# An antibody Fv against a bacterial winged helix domain

The starting design is an antibody Fv that sits across the helices and a neighbouring strand of a bacterial winged helix DNA-binding domain-containing protein. Residues are numbered sequentially along each chain, not by an antibody scheme.

Target: MIHERIRLGIVSALAVNDSLSFNDLKRLMKTTDGNLSVHARKLEEADYITCTKSFEGRTPRTEYRLTAPGRRALERYLNHMESLIQATRG

Starting design: VH: EVQLVESGGGLVQPGGSLRLSCAASEFTISDYDMSWVRQAPGKGLEWVSVIHLRGNTYYADSVKGRFTISRDSSKNTLYLQMNSLRAEDTAVYYCAREPQDYPGWYWGQGTLVTVSS VL: DIQMTQPPSPLFASVGDRVTITCRASQSISDELAWYQQKPGKAPKLLIYKATSLESGVPSRFSGSGSETEFTLTISSLQPDDFATYYCQQGYTVPYTFGQGTKVEIK

Here is the predicted structure of the unmutated complex.
């Protein structure tokens, strides 16, 4: 699930921030609205991220947060990659 | 058995500072996500802050910019630095360990912080 | 923020009653819910984790059910030791949030 480049980027960015808007993620991933939306929905369906829709004044905004399952999935991925790196170097 | 012992509570005036400590035994504190949770007298539970095992920190909006969570692995101790204290910060403060694989917390006994003139 | 709603306190009950306490989340939290028991002057004690799993050392008369947005703590036959305040808590995303608590009192 999260080894895909855009989805890994989303989860990693949310691991170090309280929340990020759709536009924040678009800038960080350097991708289109459509592509970001597809990957964000896949992560949401997996319970790895959640979103809250609100208003900043009259402007609609969408805020994404990493969930506990998503953080655990990222930790499993990172631990696996660290093991691969250690085995390659050592 | 897992034990968490909070200390450093007391009476402080508004605008003052306190540092809370939570000494852990029977486990290594940096292997777990660690939280502070508070309970105002006669009120419910309110999460305050977490430090994740990788070192990332998060705060409730009510304490952002005033409180800092940290840990010292050499002393196996979690800290909460509380600055610019207000009357609404009056509460029993609990240290809590989160399991790695599932939700559910193990709690210390708490330490009372009273912010009053 | 995810709001957690419990029934108003107090909940009056007698020894031997089947007691149910509901907890409703304002959005799906999957099964990332815990139940705690708290007595006056004491720290909360974990009863149920992951919505349905009984913590070690907790009597089998306690059980948890539900997922997504609707959760229930059940005490199959209330004992004198069970008069306490019960909290649900979501661990799905920060900020972690608790229900306001439901105090079970003698009828």
């Amino acid at each position: 699930m999260i080894h895909e480049r855009i989805r890994l980027g989303i989860v990693s960015a949310l691991a170090v921030n309280d929340s990020l808007s759709f536009n924040d993620l678009k800038r960080l991933m350097k991708t289109t609205d459509g592509n970001l939306s597809v990957h964000a929905r896949k992560l949401e369906e997996a319970d790895y991220i959640t979103c809250t829709k609100s208003f900043e004044g009259r402007t609609p905004r969408t805020e994404y947060r990493l969930t506990a399952p998503g953080r655990r999935a990222l930790e499993r991925y990172l631990n696996h990659m660290e093991s691969l790196i250690q085995a390659t170097r050592g | 058995e897992v034990q968490l012992v909070e200390s450093g509570g007391g009476l402080v005036q508004p605008g003052g500072s306190l540092r809370l400590s939570c000494a852990a035994s029977e486990f290594t504190i940096s292997d777990y996500d660690m939280s502070w949770v508070r309970q105002a007298p006669g009120k419910g539970l309110e999460w305050v802050s977490v430090i994740h095992l990788r070192g990332n920190t998060y705060y409730a909006d009510s304490v952002k910019g005033r409180f800092t969570i940290s840990r010292d692995s050499s002393k196996n101790t979690l800290y909460l630095q509380m600055n610019s204290l207000r009357a609404e910060d009056t509460a029993v403060y609990y240290c809590a360990r989160e399991p790695q694989d599932y939700p559910g917390w193990y709690w210390g006994q708490g330490t009372l912080v009273t912010v009053s003139s | 923020d995810i709001q957690m709603t419990q029934p108003p306190s107090p909940l009056f009950a007698s020894v031997g009653d089947r007691v149910t306490i509901t907890c409703r989340a304002s959005q799906s939290i999957s099964d990332e819910l815990a139940w705690y028991q708290q007595k006056p002057g004491k720290a909360p004690k974990l009863l149920i984790y992951k919505a349905t799993s009984l913590e070690s050392g907790v009597p089998s008369r306690f059980s948890g059910s539900g997922s997504e947005t609707e959760f229930t703590l059940t005490i199959s036959s209330l004992q004198p030791d069970d008069f306490a305040t019960y909290y649900c808590q979501q661990g799905y995303t920060v900020p972690y949030t608790f229900g306001q608590g439901t105090k079970v009192e003698i009828k």

On the heavy-chain side, Asp33 and His52 meet target Arg71, while Arg54 lies against target Glu75, Leu78 and Glu82. Heavy-chain Asn56 and Tyr58 hydrogen-bond to the backbone of target Ala15. Light-chain Glu32 pairs with target Arg72, and light-chain Tyr92 and Thr93 cover the patch around target Asp47, Thr50 and Thr67.

All structures and binding effects here are computed, and would need experiments to confirm them. Each mutant is compared with its parent, the best design up to that point.

## The Ala15 backbone and Arg72

Heavy-chain Tyr58Ile replaces the CDR-H2 tyrosine that hydrogen-bonds to target Ala15 and rests against target Asp18. The mutant is predicted to bind much more weakly, and the model cannot place it reliably. Isoleucine has neither the hydroxyl nor the reach of tyrosine, so the lost backbone hydrogen bond is a likely cause.

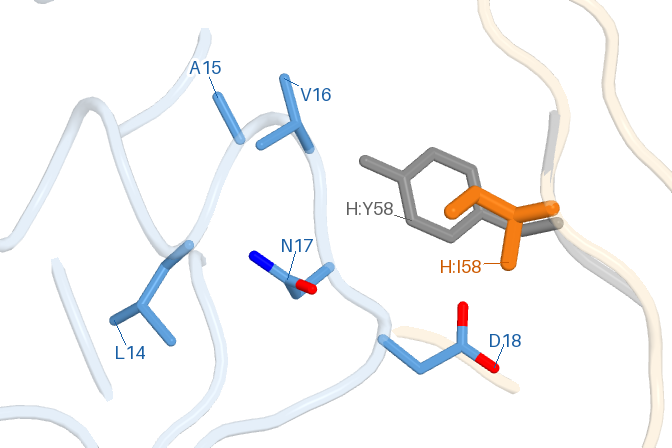
Heavy-chain Tyr58Ile overlaid on the parent's pose near target Ala15 and Asp18, with the old side chain gray, the new one orange and target residues blue. These views use one predicted model apiece and draw its polar contacts as dashes; the text goes by what most predictions agree on, which may be fewer bonds.

Heavy-chain Tyr58Leu changes the same tyrosine, together with light-chain Ser30Asp in CDR-L1, where the serine only grazes target Asp47. Predicted binding is far weaker, with no dependable pose. Leucine cannot supply the hydrogen bond either, and the new aspartate may repel Asp47, but the two effects cannot be separated.

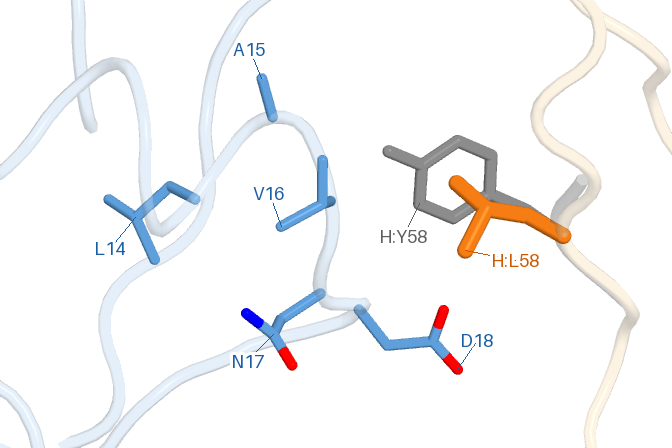
Heavy-chain Tyr58Leu overlaid on the parent's pose, with target Ala15, Val16 and Asp18.

Light-chain Glu32Gln alters a CDR-L1 glutamate that lies against target Pro69 and forms a salt bridge with target Arg72. The mutation is predicted to be deleterious, and the binding geometry becomes uncertain. Glutamine keeps nearly the same shape, which suggests that the negative charge is what counts.

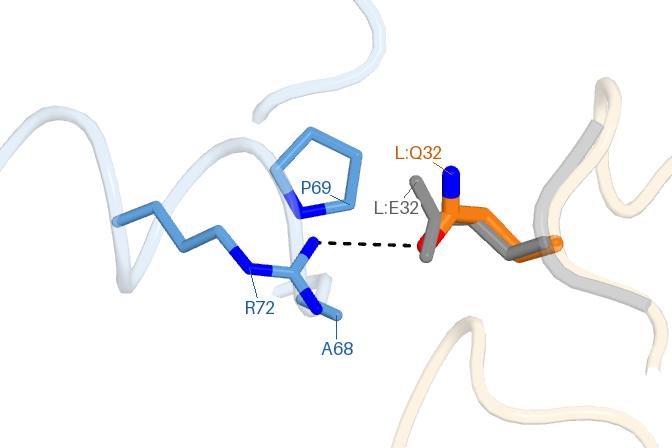
Light-chain Glu32Gln beside target Ala68, Pro69 and Arg72.

## Arg71 and the surface around Pro69

Heavy-chain Asp33Ala removes a CDR-H1 salt bridge to target Arg71. With it comes light-chain Tyr92Trp in CDR-L3, where the tyrosine hydrogen-bonds to target Asp47, leans on Asp47, Thr67 and Pro69, and shares a backbone hydrogen bond with Ala68. This mutant is predicted to bind more tightly and becomes the parent.

Heavy-chain Ala33 hardly reaches Arg71. Light-chain Trp92 gives up the Asp47 hydrogen bond but keeps the other contacts and extends to target Thr50, so broader packing may explain the gain, though either mutation could contribute. Elsewhere, heavy-chain Leu53 settles against target Glu75 as heavy-chain Arg54 loses its salt bridge there. Light-chain Thr93 now rests on target Thr67, and the light-chain hydrogen bonds from Gln27 to target Thr50 and from Thr93 to target Leu66 disappear.

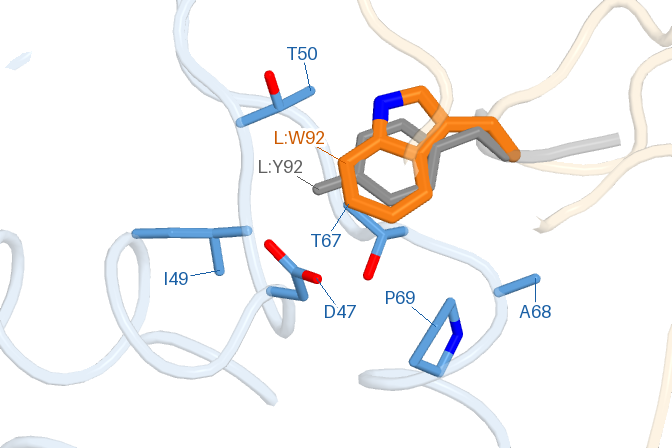
Light-chain Tyr92Trp among target Asp47, Thr50, Thr67 and Pro69.

## The helix bearing Arg71, Arg72 and Glu75

Heavy-chain Leu53Met changes the CDR-H2 leucine on target Glu75, while light-chain Glu32Trp replaces the partner of target Pro69 and Arg72. By the model, this mutant is much less likely to bind, and no clear pose emerges. Trading a salt bridge for a bulky neutral ring is a plausible cause; the methionine's share is unknown.

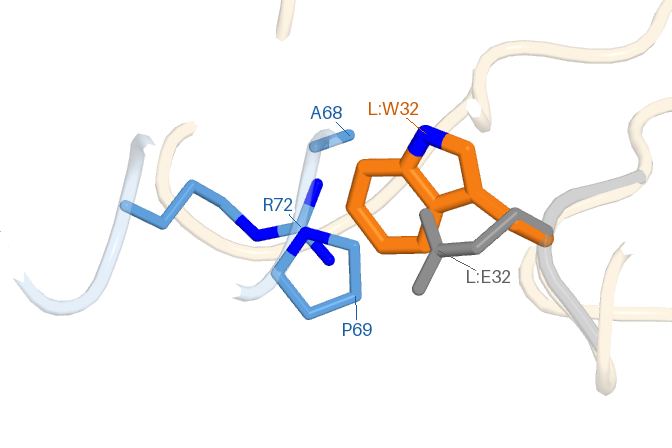
Light-chain Glu32Trp overlaid on the parent's pose near target Pro69 and Arg72.

Heavy-chain Tyr58Leu is next combined with light-chain Glu32Lys, changing the residues that bond to target Ala15 and Arg72, respectively. The pair is predicted to be strongly deleterious and cannot be positioned with confidence. It removes a polar contact from each chain and probably sets a positive charge against Arg72.

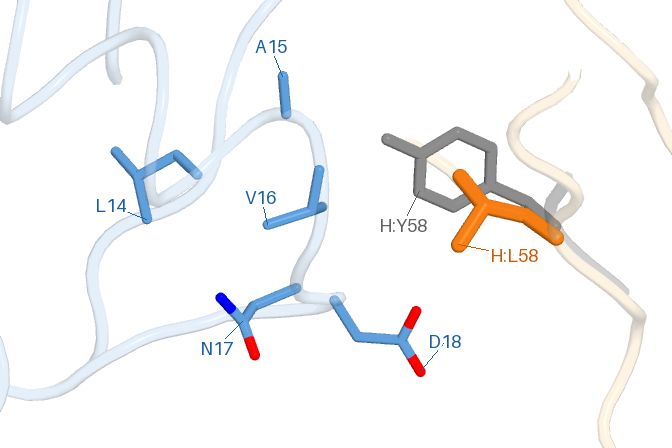
Heavy-chain Tyr58Leu overlaid on the parent's pose beside target Ala15 and Asp18.

Heavy-chain His52Asp and Leu53Lys change adjacent CDR-H2 residues: the histidine stacks against and hydrogen-bonds to target Arg71, and the leucine touches target Glu75. Predicted binding is much weaker, and the pose is unresolved. Both new charges look complementary on paper, but a short aspartate may be a poor substitute for the ring. Neither mutation is tested alone.

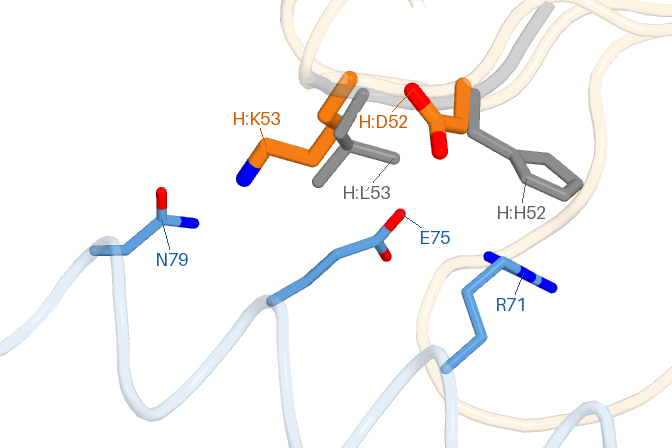
Heavy-chain His52Asp and Leu53Lys overlaid on the parent's pose, with target Arg71, Glu75 and Asn79.

## The Arg65 strand and the adjoining helix

Heavy-chain Tyr102Arg replaces a CDR-H3 tyrosine that just brushes target Arg72, and light-chain Thr93Ile replaces the CDR-L3 threonine on target Thr67. Together they are predicted to be beneficial, and both are carried forward.

Heavy-chain Arg102 remains marginal. Light-chain Ile93 lies against both Arg65 and Thr67 of the target, and its neighbour Val94 gains a backbone hydrogen bond to Arg65. Light-chain Lys50 no longer sits close to the like-charged target Arg72, although heavy-chain Lys64 loses a salt bridge to target Asp18. Isoleucine may suit the nonpolar stem of Arg65, but the gain belongs to the pair.

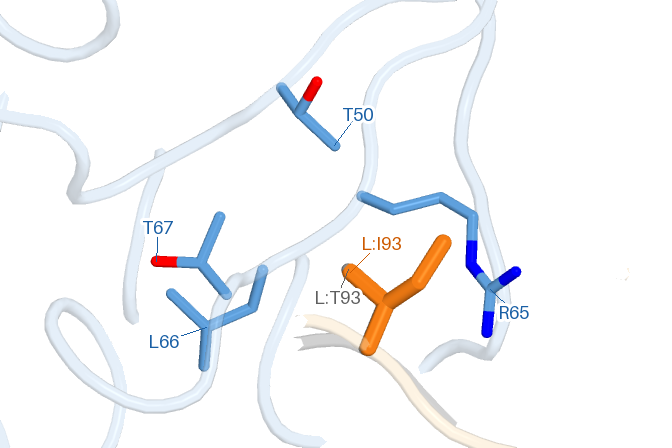
Light-chain Thr93Ile with target Thr50, Arg65, Leu66 and Thr67.

Light-chain Glu32Lys now appears alone, in place of the glutamate that contacts target Pro69 and Arg72. The mutant is predicted to bind far more weakly and has no trustworthy pose. Charge reversal is therefore sufficient for a large predicted loss, presumably because attraction to Arg72 becomes repulsion.

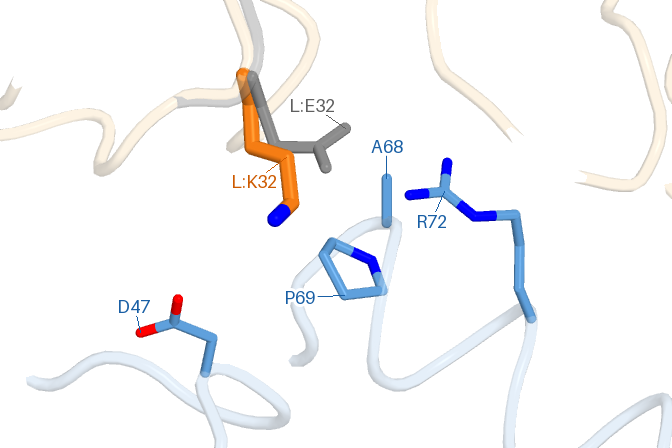
Light-chain Glu32Lys overlaid on the parent's pose near target Asp47, Pro69 and Arg72.

## CDR-H2 along Arg71, Glu75 and Asn79

Heavy-chain His52Glu and Leu53Arg replace the histidine on target Arg71 and the leucine on target Glu75. By the model, the mutant is far less likely to bind. Yet Glu52 lies against Arg71 and forms a salt bridge with it, while Arg53 keeps the contact with Glu75. These contacts do not explain the loss.

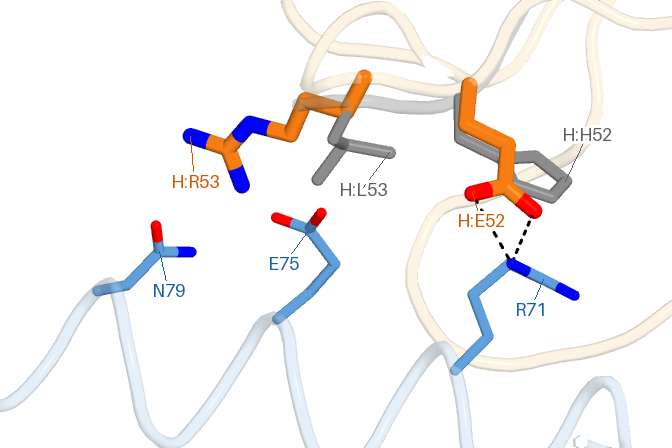
Heavy-chain His52Glu and Leu53Arg facing target Arg71, Glu75 and Asn79.

Heavy-chain Leu53Arg on its own changes that leucine against target Glu75 and leaves His52 in place. Predicted binding is stronger, and this mutant becomes the parent. Arg53 extends along both Glu75 and Asn79 of the target. Its length and positive charge probably suit this polar, acidic stretch, although no salt bridge is seen. The comparison also points to His52Glu as the damaging mutation in the preceding mutant.

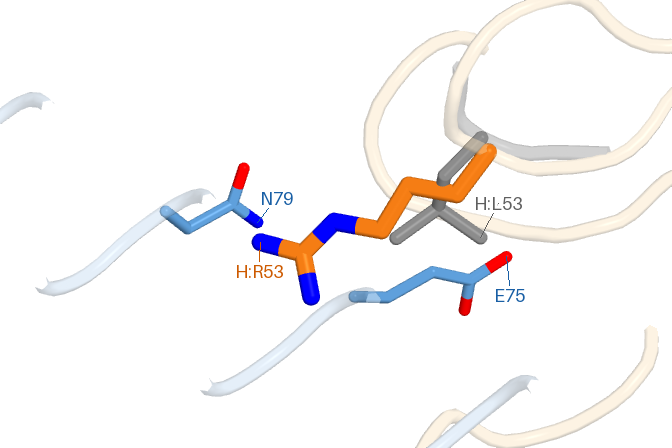
Heavy-chain Leu53Arg beside target Glu75 and Asn79.

## CDR-L3 over Thr50, Arg65 and Thr67

Light-chain Ile93Asn replaces the isoleucine resting on target Arg65 and Thr67. The mutation is predicted to be highly deleterious. Asn93 makes only glancing contact with target Thr50, Arg65, Leu66 and Thr67, suggesting that a polar side chain of similar size cannot reproduce the nonpolar packing.

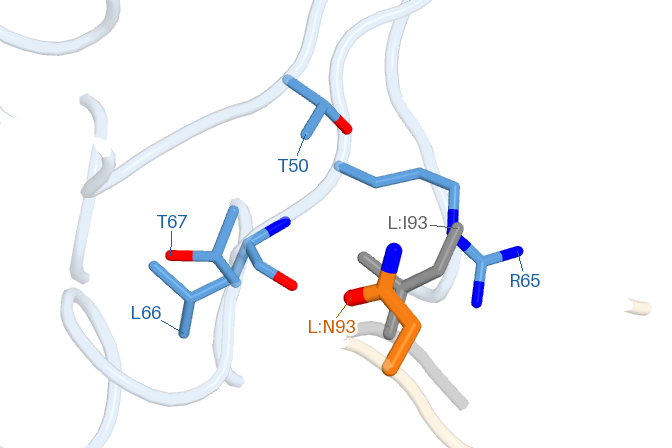
Light-chain Ile93Asn near target Thr50, Arg65, Leu66 and Thr67.

Light-chain Ile93Ser puts a smaller residue at the same contact with target Arg65 and Thr67. Here too, predicted binding is much weaker. Ser93 merely skims target Leu66, and light-chain Val94 loses its backbone hydrogen bond to Arg65. The isoleucine may therefore help seat the neighbouring backbone as well as filling space.

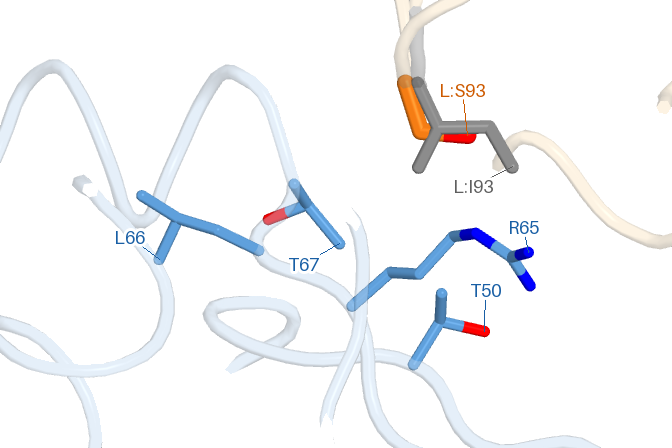
Light-chain Ile93Ser alongside target Arg65, Leu66 and Thr67.

Light-chain Trp92Tyr restores the starting residue where tryptophan covers target Asp47, Thr50, Thr67 and Pro69. The mutant is predicted to bind more weakly. Tyrosine regains the hydrogen bond to Asp47 and keeps the backbone bond to target Ala68, but no longer packs against Asp47 or Thr50. In this background, the larger ring appears to be worth more than the hydroxyl.

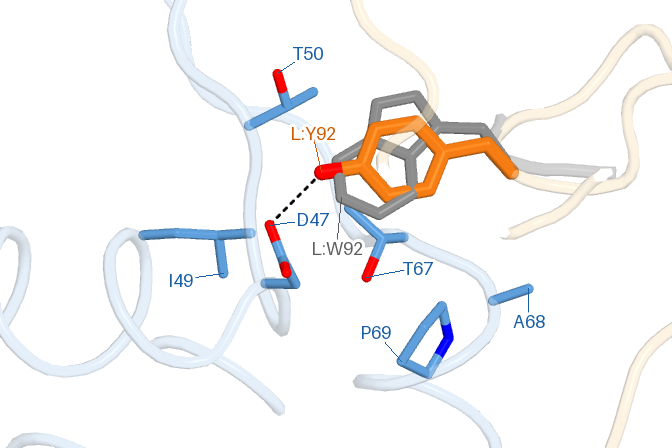
Light-chain Trp92Tyr among target Asp47, Thr50, Thr67 and Pro69.

## The heavy-chain loops around Arg71 and Arg72

Heavy-chain Asp31Ser changes a CDR-H1 residue with no persistent target contact, and heavy-chain His52Glu replaces the histidine bonded to target Arg71. Predicted binding is far weaker. Ser31 also stays clear of the target, while Glu52 again forms a salt bridge with Arg71. However, heavy-chain Glu98 loses its own bridge to Arg71, heavy-chain Arg54 loses a hydrogen bond to target Asn79, and light-chain Lys50 approaches target Arg72. The new glutamate may be displacing an existing charge partner, though a role for Ser31 is not excluded.

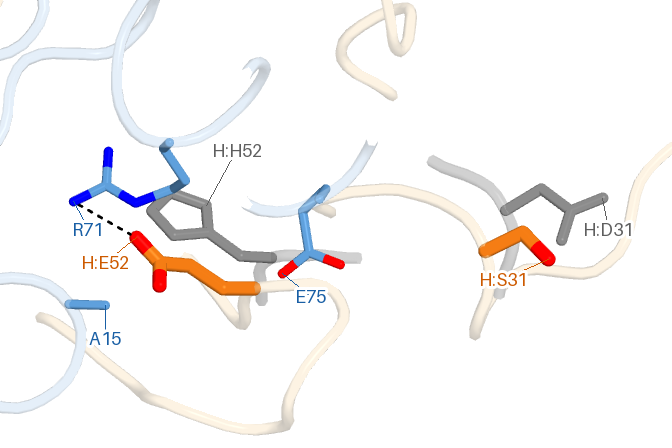
Heavy-chain His52Glu and Asp31Ser, with target Ala15, Arg71 and Glu75.

Heavy-chain Pro99Trp replaces a CDR-H3 proline at the fringe of target Arg72. The mutation is predicted to be deleterious. The tryptophan finds no lasting target contact, and light-chain Lys50 again comes close to Arg72. Losing the proline may alter the loop's shape, with no new packing to compensate.

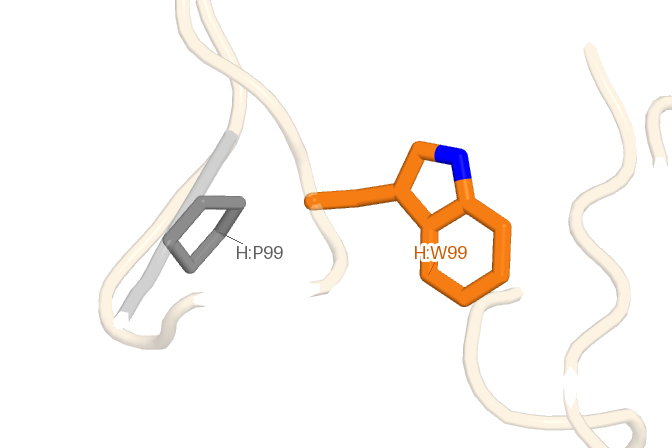
Heavy-chain Pro99Trp, with the parent overlaid on the mutant's pose and no target residue near enough to draw.

## The resulting design and what the target wants

The best design overall carries heavy-chain Asp33Ala, Leu53Arg and Tyr102Arg with light-chain Tyr92Trp and Thr93Ile. It is predicted to bind much more tightly than the start, and its modelled interface is moderately confident.

Final design: VH: EVQLVESGGGLVQPGGSLRLSCAASEFTISDYAMSWVRQAPGKGLEWVSVIHRRGNTYYADSVKGRFTISRDSSKNTLYLQMNSLRAEDTAVYYCAREPQDRPGWYWGQGTLVTVSS VL: DIQMTQPPSPLFASVGDRVTITCRASQSISDELAWYQQKPGKAPKLLIYKATSLESGVPSRFSGSGSETEFTLTISSLQPDDFATYYCQQGWIVPYTFGQGTKVEIK

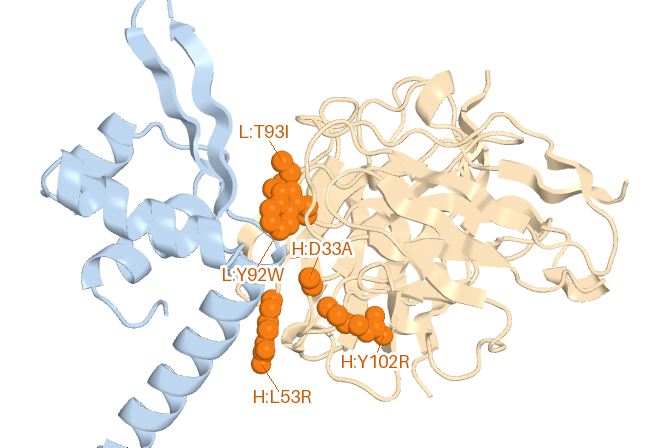
The whole final complex, with the target pale blue, the binder pale orange and side chains that differ from the start as orange spheres.

Over the target's Thr50, Arg65 and Thr67 patch, the predictions favor broad, largely nonpolar side chains: tryptophan at light-chain 92 and isoleucine at 93, accompanied by backbone hydrogen bonds to target Ala68 and Arg65.

Along the helix, they favor glutamate at light-chain 32 for target Arg72, histidine at heavy-chain 52 for target Arg71, and arginine at heavy-chain 53 for target Glu75 and Asn79. Heavy-chain Arg54 and Glu98, never mutated, add salt bridges to target Glu82 and to the two arginines, respectively. At target Ala15, tyrosine at heavy-chain 58 is preferred, probably for its hydrogen bond. The individual value of heavy-chain Ala33 and Arg102 remains unknown.

The predictions argue against aliphatic residues at heavy-chain 58, neutralizing or reversing light-chain Glu32, small polar residues at light-chain 93, and tryptophan in place of heavy-chain Pro99. They also disfavor an acid at heavy-chain 52, even when it forms a salt bridge with target Arg71.